# Substitutions in a nanobody against a clostridial sigma-70 region 2 protein

The target is an RNA polymerase sigma-70 region 2 domain-containing protein from Clostridium: MRQPAVNETPNEREVKETIGEEKELTYIFQMYYKRVYNYIYYRVNCDYTTEDLTSQVFEKIMLKIKTYFESKAPFEVWIFAVARNVVNDYFRSLKKY

The starting binder is a nanobody: QVQLVESGGGMVQPGGSLRLSCAASGFDDIPERDSWVRRAPGKGPEWVSTIYVPFGWISYADSVKGRFTISRDNAKNTLYLQMNSLKPEDTALYYCATKLRQGKNQIDHWGQGTQVTVSS

This is the structural model for those sequences.
Amino acid sequence: MRQPAVNETPNEREVKETIGEEKELTYIFQMYYKRVYNYIYYRVNCDYTTEDLTSQVFEKIMLKIKTYFESKAPFEVWIFAVARNVVNDYFRSLKKY
Amino acid sequence: QVQLVESGGGMVQPGGSLRLSCAASGFDDIPERDSWVRRAPGKGPEWVSTIYVPFGWISYADSVKGRFTISRDNAKNTLYLQMNSLKPEDTALYYCATKLRQGKNQIDHWGQGTQVTVSS
Repeated sequence: MRQPAVNETPNEREVKETIGEEKELTYIFQMYYKRVYNYIYYRVNCDYTTEDLTSQVFEKIMLKIKTYFESKAPFEVWIFAVARNVVNDYFRSLKKY
Repeated sequence: QVQLVESGGGMVQPGGSLRLSCAASGFDDIPERDSWVRRAPGKGPEWVSTIYVPFGWISYADSVKGRFTISRDNAKNTLYLQMNSLKPEDTALYYCATKLRQGKNQIDHWGQGTQVTVSS
């Protein structure tokens, strides 16, 4: 695969143009799974916890993607906002106990 | 009511192969996800692989990528893990875990585990 010289990559535009179908959700998973996993792993440093939290992120994405397309920020910003909130909630739960 | 029964474990030499199965019963709904998790002696749980059942998305831990293959037979409600090129480090008790919807809640269910021992 060859990379374009700049930005606004075909991947980002393609994601913005697709809506709600299983094929598009699969594309999103393939494009973002490793990045989300690594984002979480860097913060929790445990494969088991990382997979559990990563799963929670993608479950939320599957449930809420339709709402995203109706209202929200750039897609990548939204995905990593979900990931950040899942991580923050996890650490909040540890502080209570 | 919900039962997960792992099988297919055993003793094998390094470089060998095993196929694990996890037969699920006690529910008719398609689960949210199925995972394999392993626990080596003296260690905490280590995630191995997950299949996200509605769309068939698959992920693997880096330590097993290229050697292990997760799959699922939805008609039989059975999860599989094909393990090739086994190493002594793969020795562990292997559990399947399934996330199910029960009423409003999504709850993880675990099997009892099947032992895999890789040694000369």

The target site is helical. It offers hydrophobic and aromatic side chains (Leu25, Phe29, Tyr33, Tyr37, Tyr48, Phe58, Met62), acidic ones (Asp47, Glu51, Asp52, Glu59) and neutral polar ones (Thr26, Gln30, Ser55, Gln56). Numbering runs sequentially along each chain, with no antibody scheme.

All structures and effects on binding here are computed estimates, untested by experiment. Each mutant is made from the incumbent, the best design so far, and compared with it. We begin with the starting nanobody, which cannot be placed reliably on the target.

## Arg33Gln + Thr50Gln

Q: What do glutamines in the binder's CDR1 and CDR2 loops do?

A: The mutant ranks worse. It gives up a positive charge at 33 and lengthens the side chain at 50, but neither design has a dependable pose, so contacts cannot explain the result.

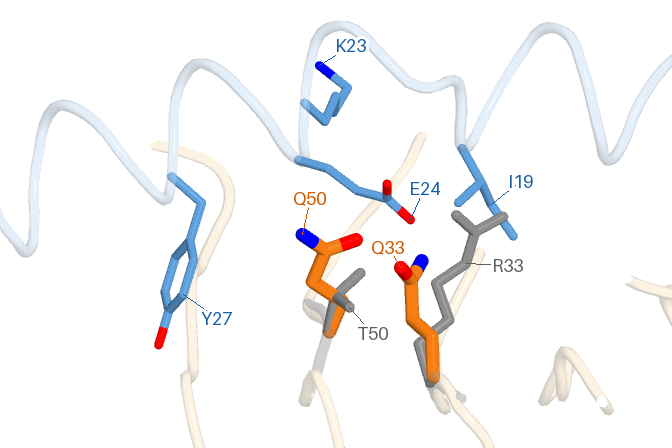
Arg33Gln + Thr50Gln near target Lys23, Glu24 and Tyr27, with the old binder laid onto the new pose, old side chains gray, new ones orange and target residues blue. Each close-up shows one of several predicted models, with close polar atoms joined by dashes; the description keeps to bonds found in a majority of the models.

## Glu32Phe + Pro54Ile

Q: Suppose a CDR1 acid becomes aromatic and a CDR2 proline becomes isoleucine?

A: The pair is predicted to improve binding greatly and is carried forward. A credible pose appears, with binder Phe32 against target Ser55, Phe58, Glu59 and Met62, while Ile54 only grazes target Thr26. A ring plausibly suits this partly hydrophobic patch better than an acid beside Glu59, although the two substitutions share the credit here.

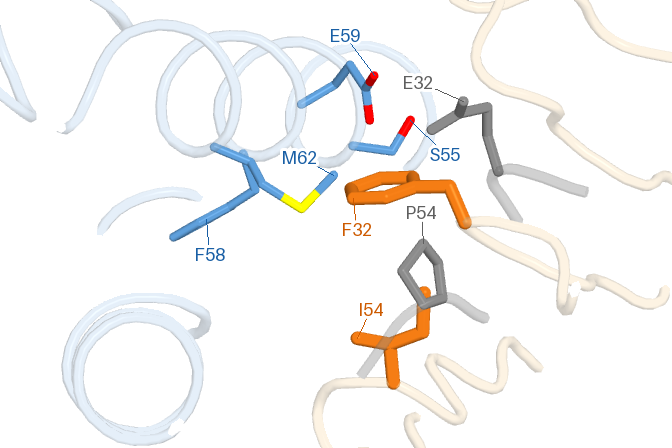
Glu32Phe + Pro54Ile with target Ser55, Phe58, Glu59 and Met62.

## Phe32Glu + Arg33Tyr

Q: What if glutamate returns to 32 and an aromatic goes next door?

A: This ranks far worse, and the pose becomes uncertain. The binder gives up both the Phe32 packing and the salt bridges from Arg33 to target Glu51 and Asp52. A more negative CDR1 probably suits this acidic surface poorly.

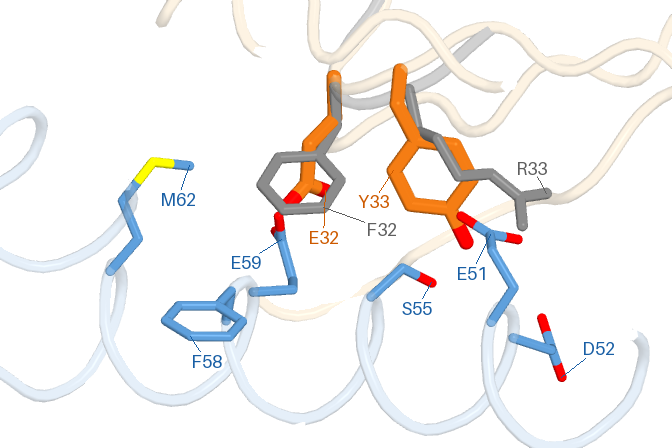
Phe32Glu + Arg33Tyr laid onto the earlier pose, by target Glu51, Asp52, Phe58 and Glu59.

## Phe32Tyr + Phe55Arg

Q: How does a hydroxyl at 32 combine with a positive charge in CDR2?

A: The predicted effect is strongly negative. In the incumbent, Phe55 rests against target Leu25, Phe29 and Met62, with a backbone hydrogen bond to Gln30. The mutant has no reliable placement. Arginine seems ill matched to that nonpolar patch, though the new hydroxyl may also contribute.

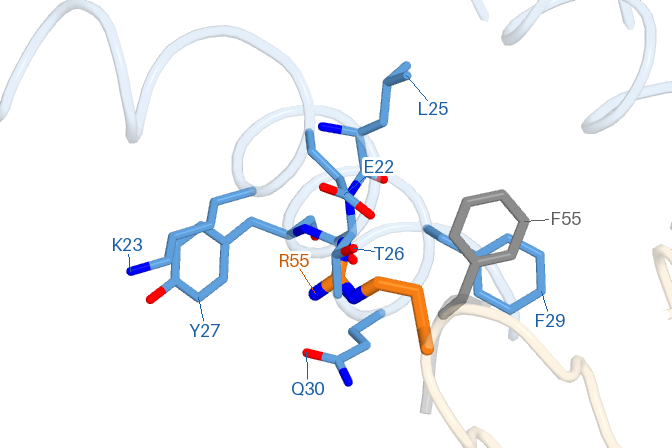
Phe55Arg laid onto the earlier pose, near target Leu25, Thr26, Phe29 and Gln30.

## Phe32Val + Thr50Trp

Q: What happens when position 32 shrinks and position 50 grows?

A: The mutant is expected to be a much weaker binder, and its pose is unresolved. Valine has less reach toward target Phe58 and Met62, while tryptophan replaces a small residue that hydrogen-bonds to target Glu51. Either change could be responsible.

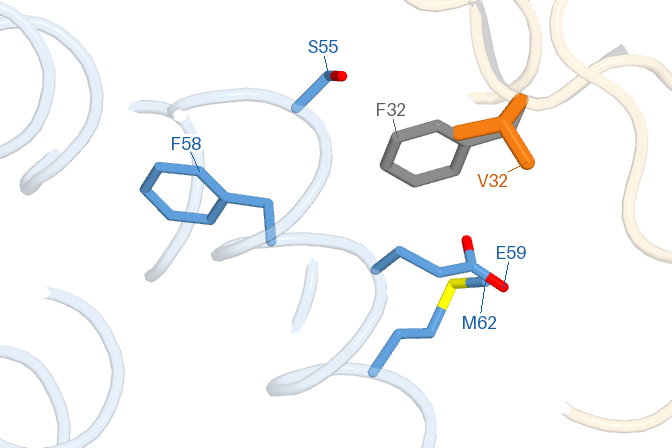
Phe32Val laid onto the earlier pose, beside target Phe58 and Met62.

## Phe32Leu + Phe55Thr

Q: How do leucine and threonine fare in place of these two rings?

A: They rank far worse, leaving no trustworthy pose. Both phenylalanines touch target Met62 in the incumbent, so shrinking them together probably thins out one continuous hydrophobic contact.

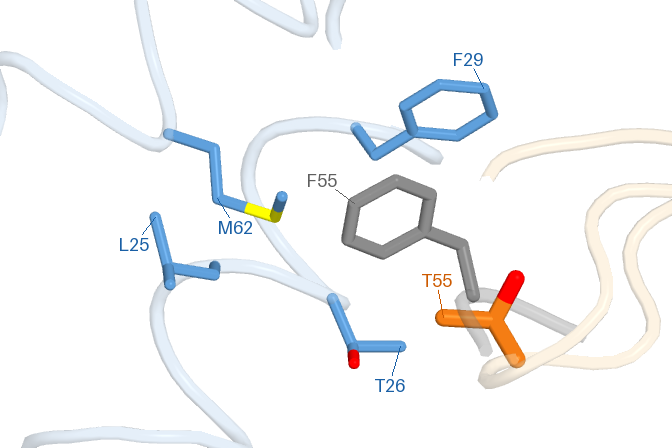
Phe55Thr laid onto the earlier pose, with target Leu25, Phe29 and Met62.

## Phe32Ile + Arg101Gly

Q: What about isoleucine at 32, with glycine in CDR3?

A: This is predicted to impair binding severely, and placement is again uncertain. Binder Arg101 only brushes target Met62 and Leu63, which makes the lost Phe32 ring a tempting explanation. Yet glycine also removes a charge and may loosen the loop.

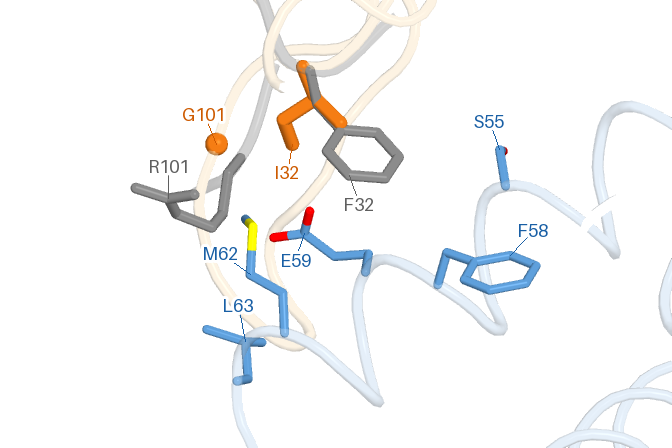
Phe32Ile + Arg101Gly laid onto the earlier pose, near target Phe58, Met62 and Leu63.

## Tyr52Leu

Q: What does leucine do in place of this CDR2 tyrosine?

A: It ranks far worse, with no settled pose. Binder Tyr52 lies against target Phe29, Tyr33 and Ser55 and hydrogen-bonds to Glu51. Leucine offers neither ring nor hydroxyl, suggesting that hydrophobicity alone is insufficient.

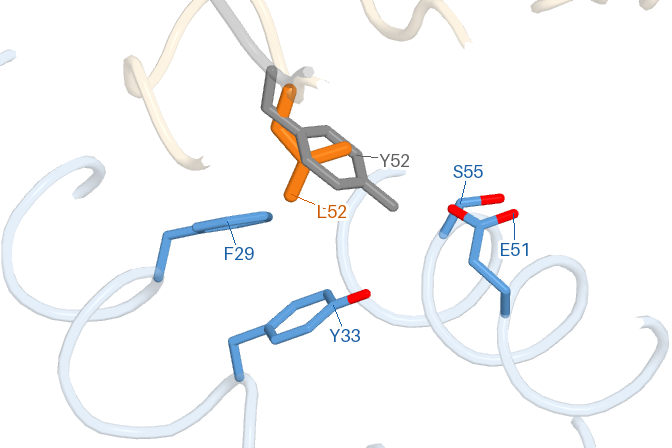
Tyr52Leu laid onto the earlier pose, among target Phe29, Tyr33, Glu51 and Ser55.

## Trp57Thr

Q: Suppose the largest CDR2 side chain becomes small and polar?

A: The predicted effect is large and negative. Binder Trp57 covers target Phe29, Gln30 and Tyr33, whereas the mutant cannot be positioned with confidence. Threonine is probably too short to span that surface.

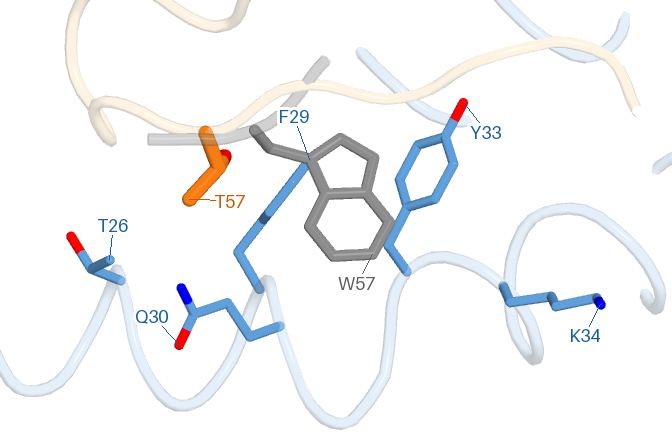
Trp57Thr with target Phe29, Gln30 and Tyr33.

## Arg33Ser

Q: What follows from changing only the CDR1 arginine to serine?

A: The mutant is expected to be a weaker binder. The salt bridges to target Glu51 and Asp52 disappear, and Ser33 scarcely reaches target Ser55. The pose shifts and binder Gln106 gains a hydrogen bond to target Glu59, apparently too little compensation for the lost charge pairing.

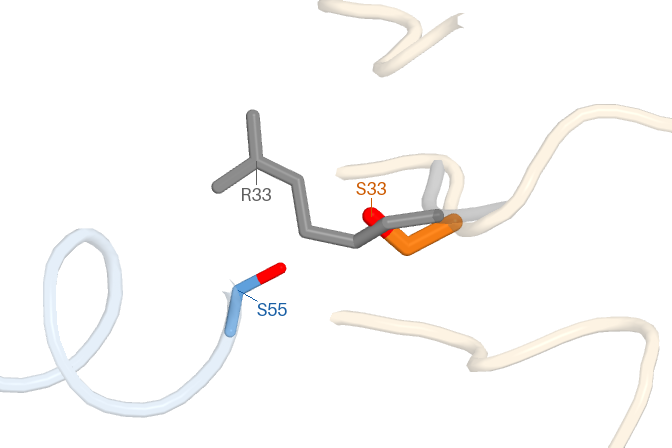
Arg33Ser near target Ser55, with the old binder laid onto the new pose.

## Arg33Ser + Gln102Glu

Q: And if that serine comes with a glutamate in CDR3?

A: The pair ranks far worse than the incumbent and lacks a convincing pose. Binder Gln102 has no persistent target contact, so direct contacts do not explain a steeper fall than with serine alone. Extra negative charge may be repelled by the acidic site.

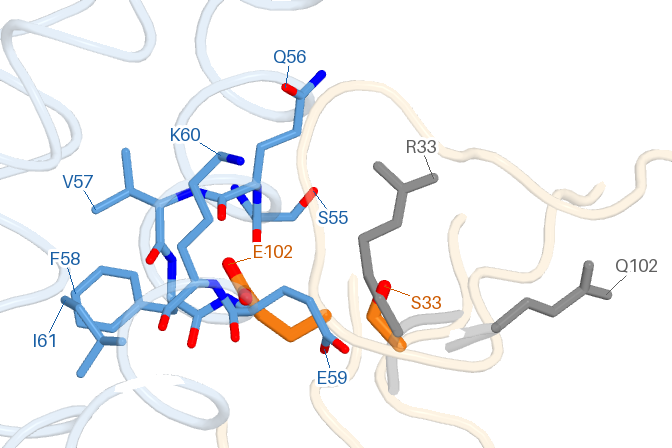
Arg33Ser + Gln102Glu laid onto the earlier pose, near target Ser55, Gln56 and Glu59.

## Tyr52Ile + Ile54Tyr

Q: What if tyrosine and isoleucine trade places within CDR2?

A: The swap is predicted to impair binding greatly, and no clear pose remains. It moves the ring from a position engaging target Phe29, Tyr33 and Glu51 to one that only skims Thr26, where it presumably cannot do the same work.

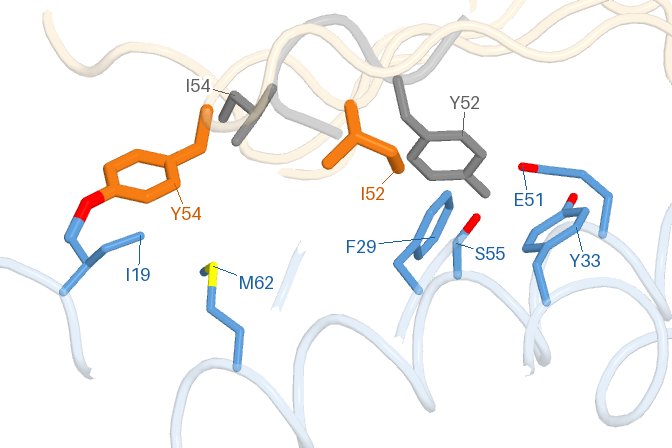
Tyr52Ile + Ile54Tyr with target Phe29, Tyr33, Glu51 and Met62.

## Ser35Phe + Tyr52Phe

Q: How do phenylalanines fare at both 35 and 52?

A: The mutant ranks far worse, with its placement in doubt. Ser35 in CDR1 lightly touches target Glu51, the hydrogen-bond partner of binder Tyr52. Removing both hydroxyls and adding bulk may leave that acid in crowded, nonpolar surroundings.

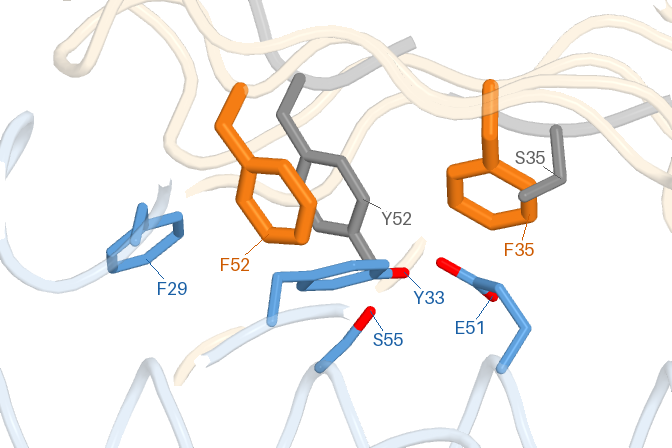
Ser35Phe + Tyr52Phe with target Phe29, Tyr33, Glu51 and Ser55.

## Tyr52Phe

Q: What does removing just the hydroxyl at 52 do?

A: The predicted effect is strongly negative, and the pose is unreliable even with the ring retained. This isolates the hydroxyl as important in this incumbent, perhaps through its bond to target Glu51 or by providing a polar edge beside that acid.

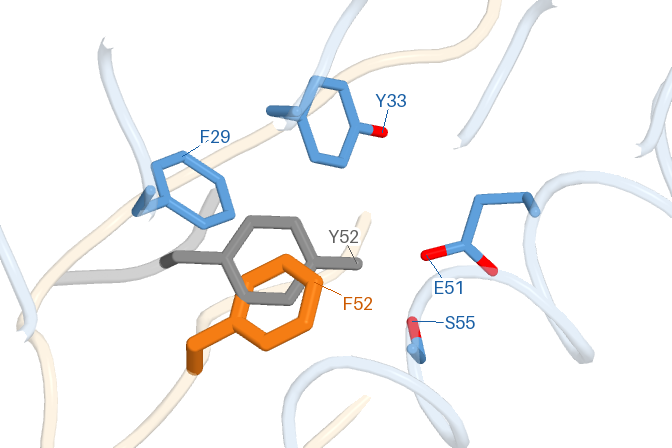
Tyr52Phe beside target Phe29, Tyr33, Glu51 and Ser55.

## Thr50Tyr

Q: Suppose position 50 carries its hydroxyl on an aromatic ring?

A: This ranks worse. Tyr50 still touches target Glu51, but hydrogen-bonds to target Tyr33 instead. Binder Val37 loses its contact with target Tyr48, as does binder Tyr52 with target Tyr33, suggesting that the bulk disturbs nearby packing.

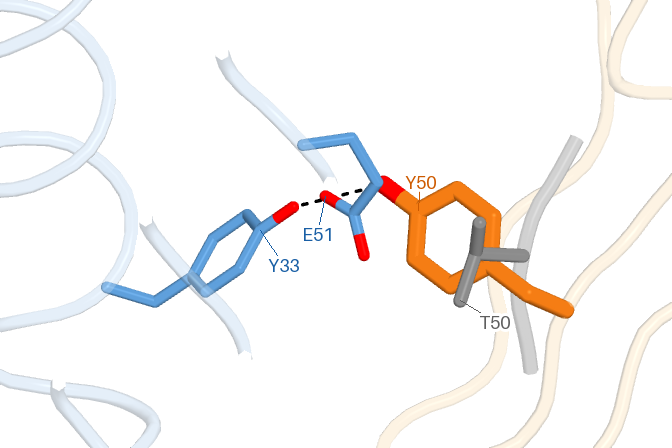
Thr50Tyr with target Tyr33 and Glu51.

## Trp57Phe

Q: What does a smaller aromatic do at 57?

A: It is predicted to improve binding, and the mutant becomes the incumbent. Phe57 keeps the contacts with target Phe29, Gln30 and Tyr33. A single ring may fit more easily while supplying surface that threonine lacks, though the contacts do not explain the gain. Binder Tyr52 even loses its hydrogen bond to target Glu51, so that bond may not be the whole reason its hydroxyl matters.

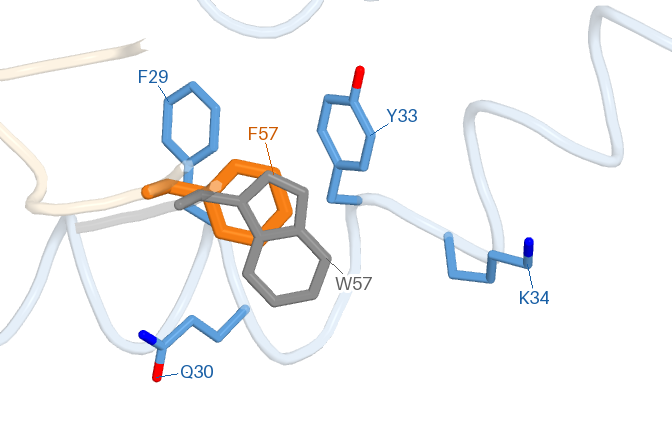
Trp57Phe with target Phe29, Gln30, Tyr33 and Lys34.

## Gly103Ser + Gln106Ser

Q: What comes of placing two serines in CDR3?

A: The mutant ranks better, and both substitutions are kept. Where Gln106 leans on target Glu59, Ser106 hydrogen-bonds to it. Position 103 gives up a faint touch on target Leu63, and binder Phe32 loses contact with target Ser55. The hydroxyl–carboxylate bond is a plausible source of the gain, but neither serine is tested alone.

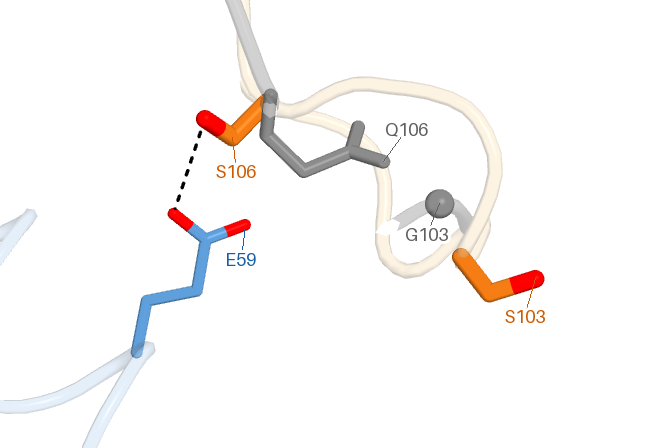
Gly103Ser + Gln106Ser with target Glu59.

## What this target wants from a binder

The best design carries Glu32Phe + Pro54Ile + Trp57Phe + Gly103Ser + Gln106Ser. It ranks far better than the start, and its interface is predicted with moderate confidence.

Its sequence is: QVQLVESGGGMVQPGGSLRLSCAASGFDDIPFRDSWVRRAPGKGPEWVSTIYVIFGFISYADSVKGRFTISRDNAKNTLYLQMNSLKPEDTALYYCATKLRQSKNSIDHWGQGTQVTVSS

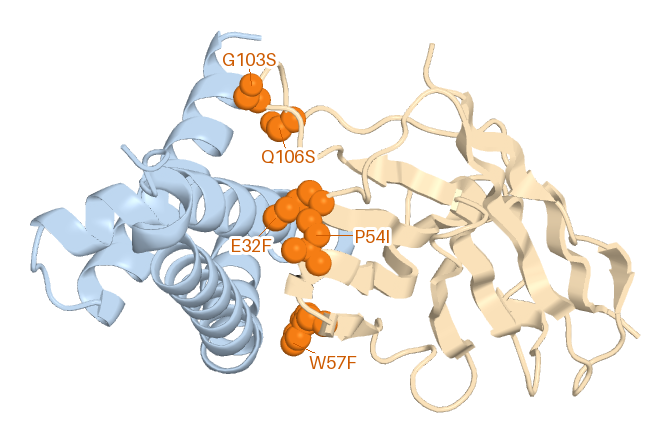
The whole final complex, with the target pale blue, the binder pale orange and side chains that differ from the start as orange spheres.

The predictions favor an aromatic cluster over the target's hydrophobic patch. Binder Phe32, Tyr52, Phe55 and Phe57 all meet target Phe29, with Phe32 and Phe55 also reaching Met62, and Tyr52 and Phe57 reaching Tyr33. Single substitutions support tyrosine at 52 and phenylalanine at 57. The case for phenylalanine at 32 and 55 rests on paired substitutions.

Along the acidic part of the site, they favor positive charge and small hydrogen-bond donors: binder Arg33 and Thr50 at target Glu51, and probably Ser106 at target Glu59. The framework contributes too, with Val37, Pro45, Trp47 and Trp110 gathered around target Tyr48, although these positions are never varied.

The predictions argue against stripping rings from the cluster, removing the Tyr52 hydroxyl or the Arg33 charge, and putting bulk at 50. Added acids also look unfavorable, though they are tested only in pairs. Binder Asp108 remains close to target Asp52, a possible repulsion that these mutants leave unexplored.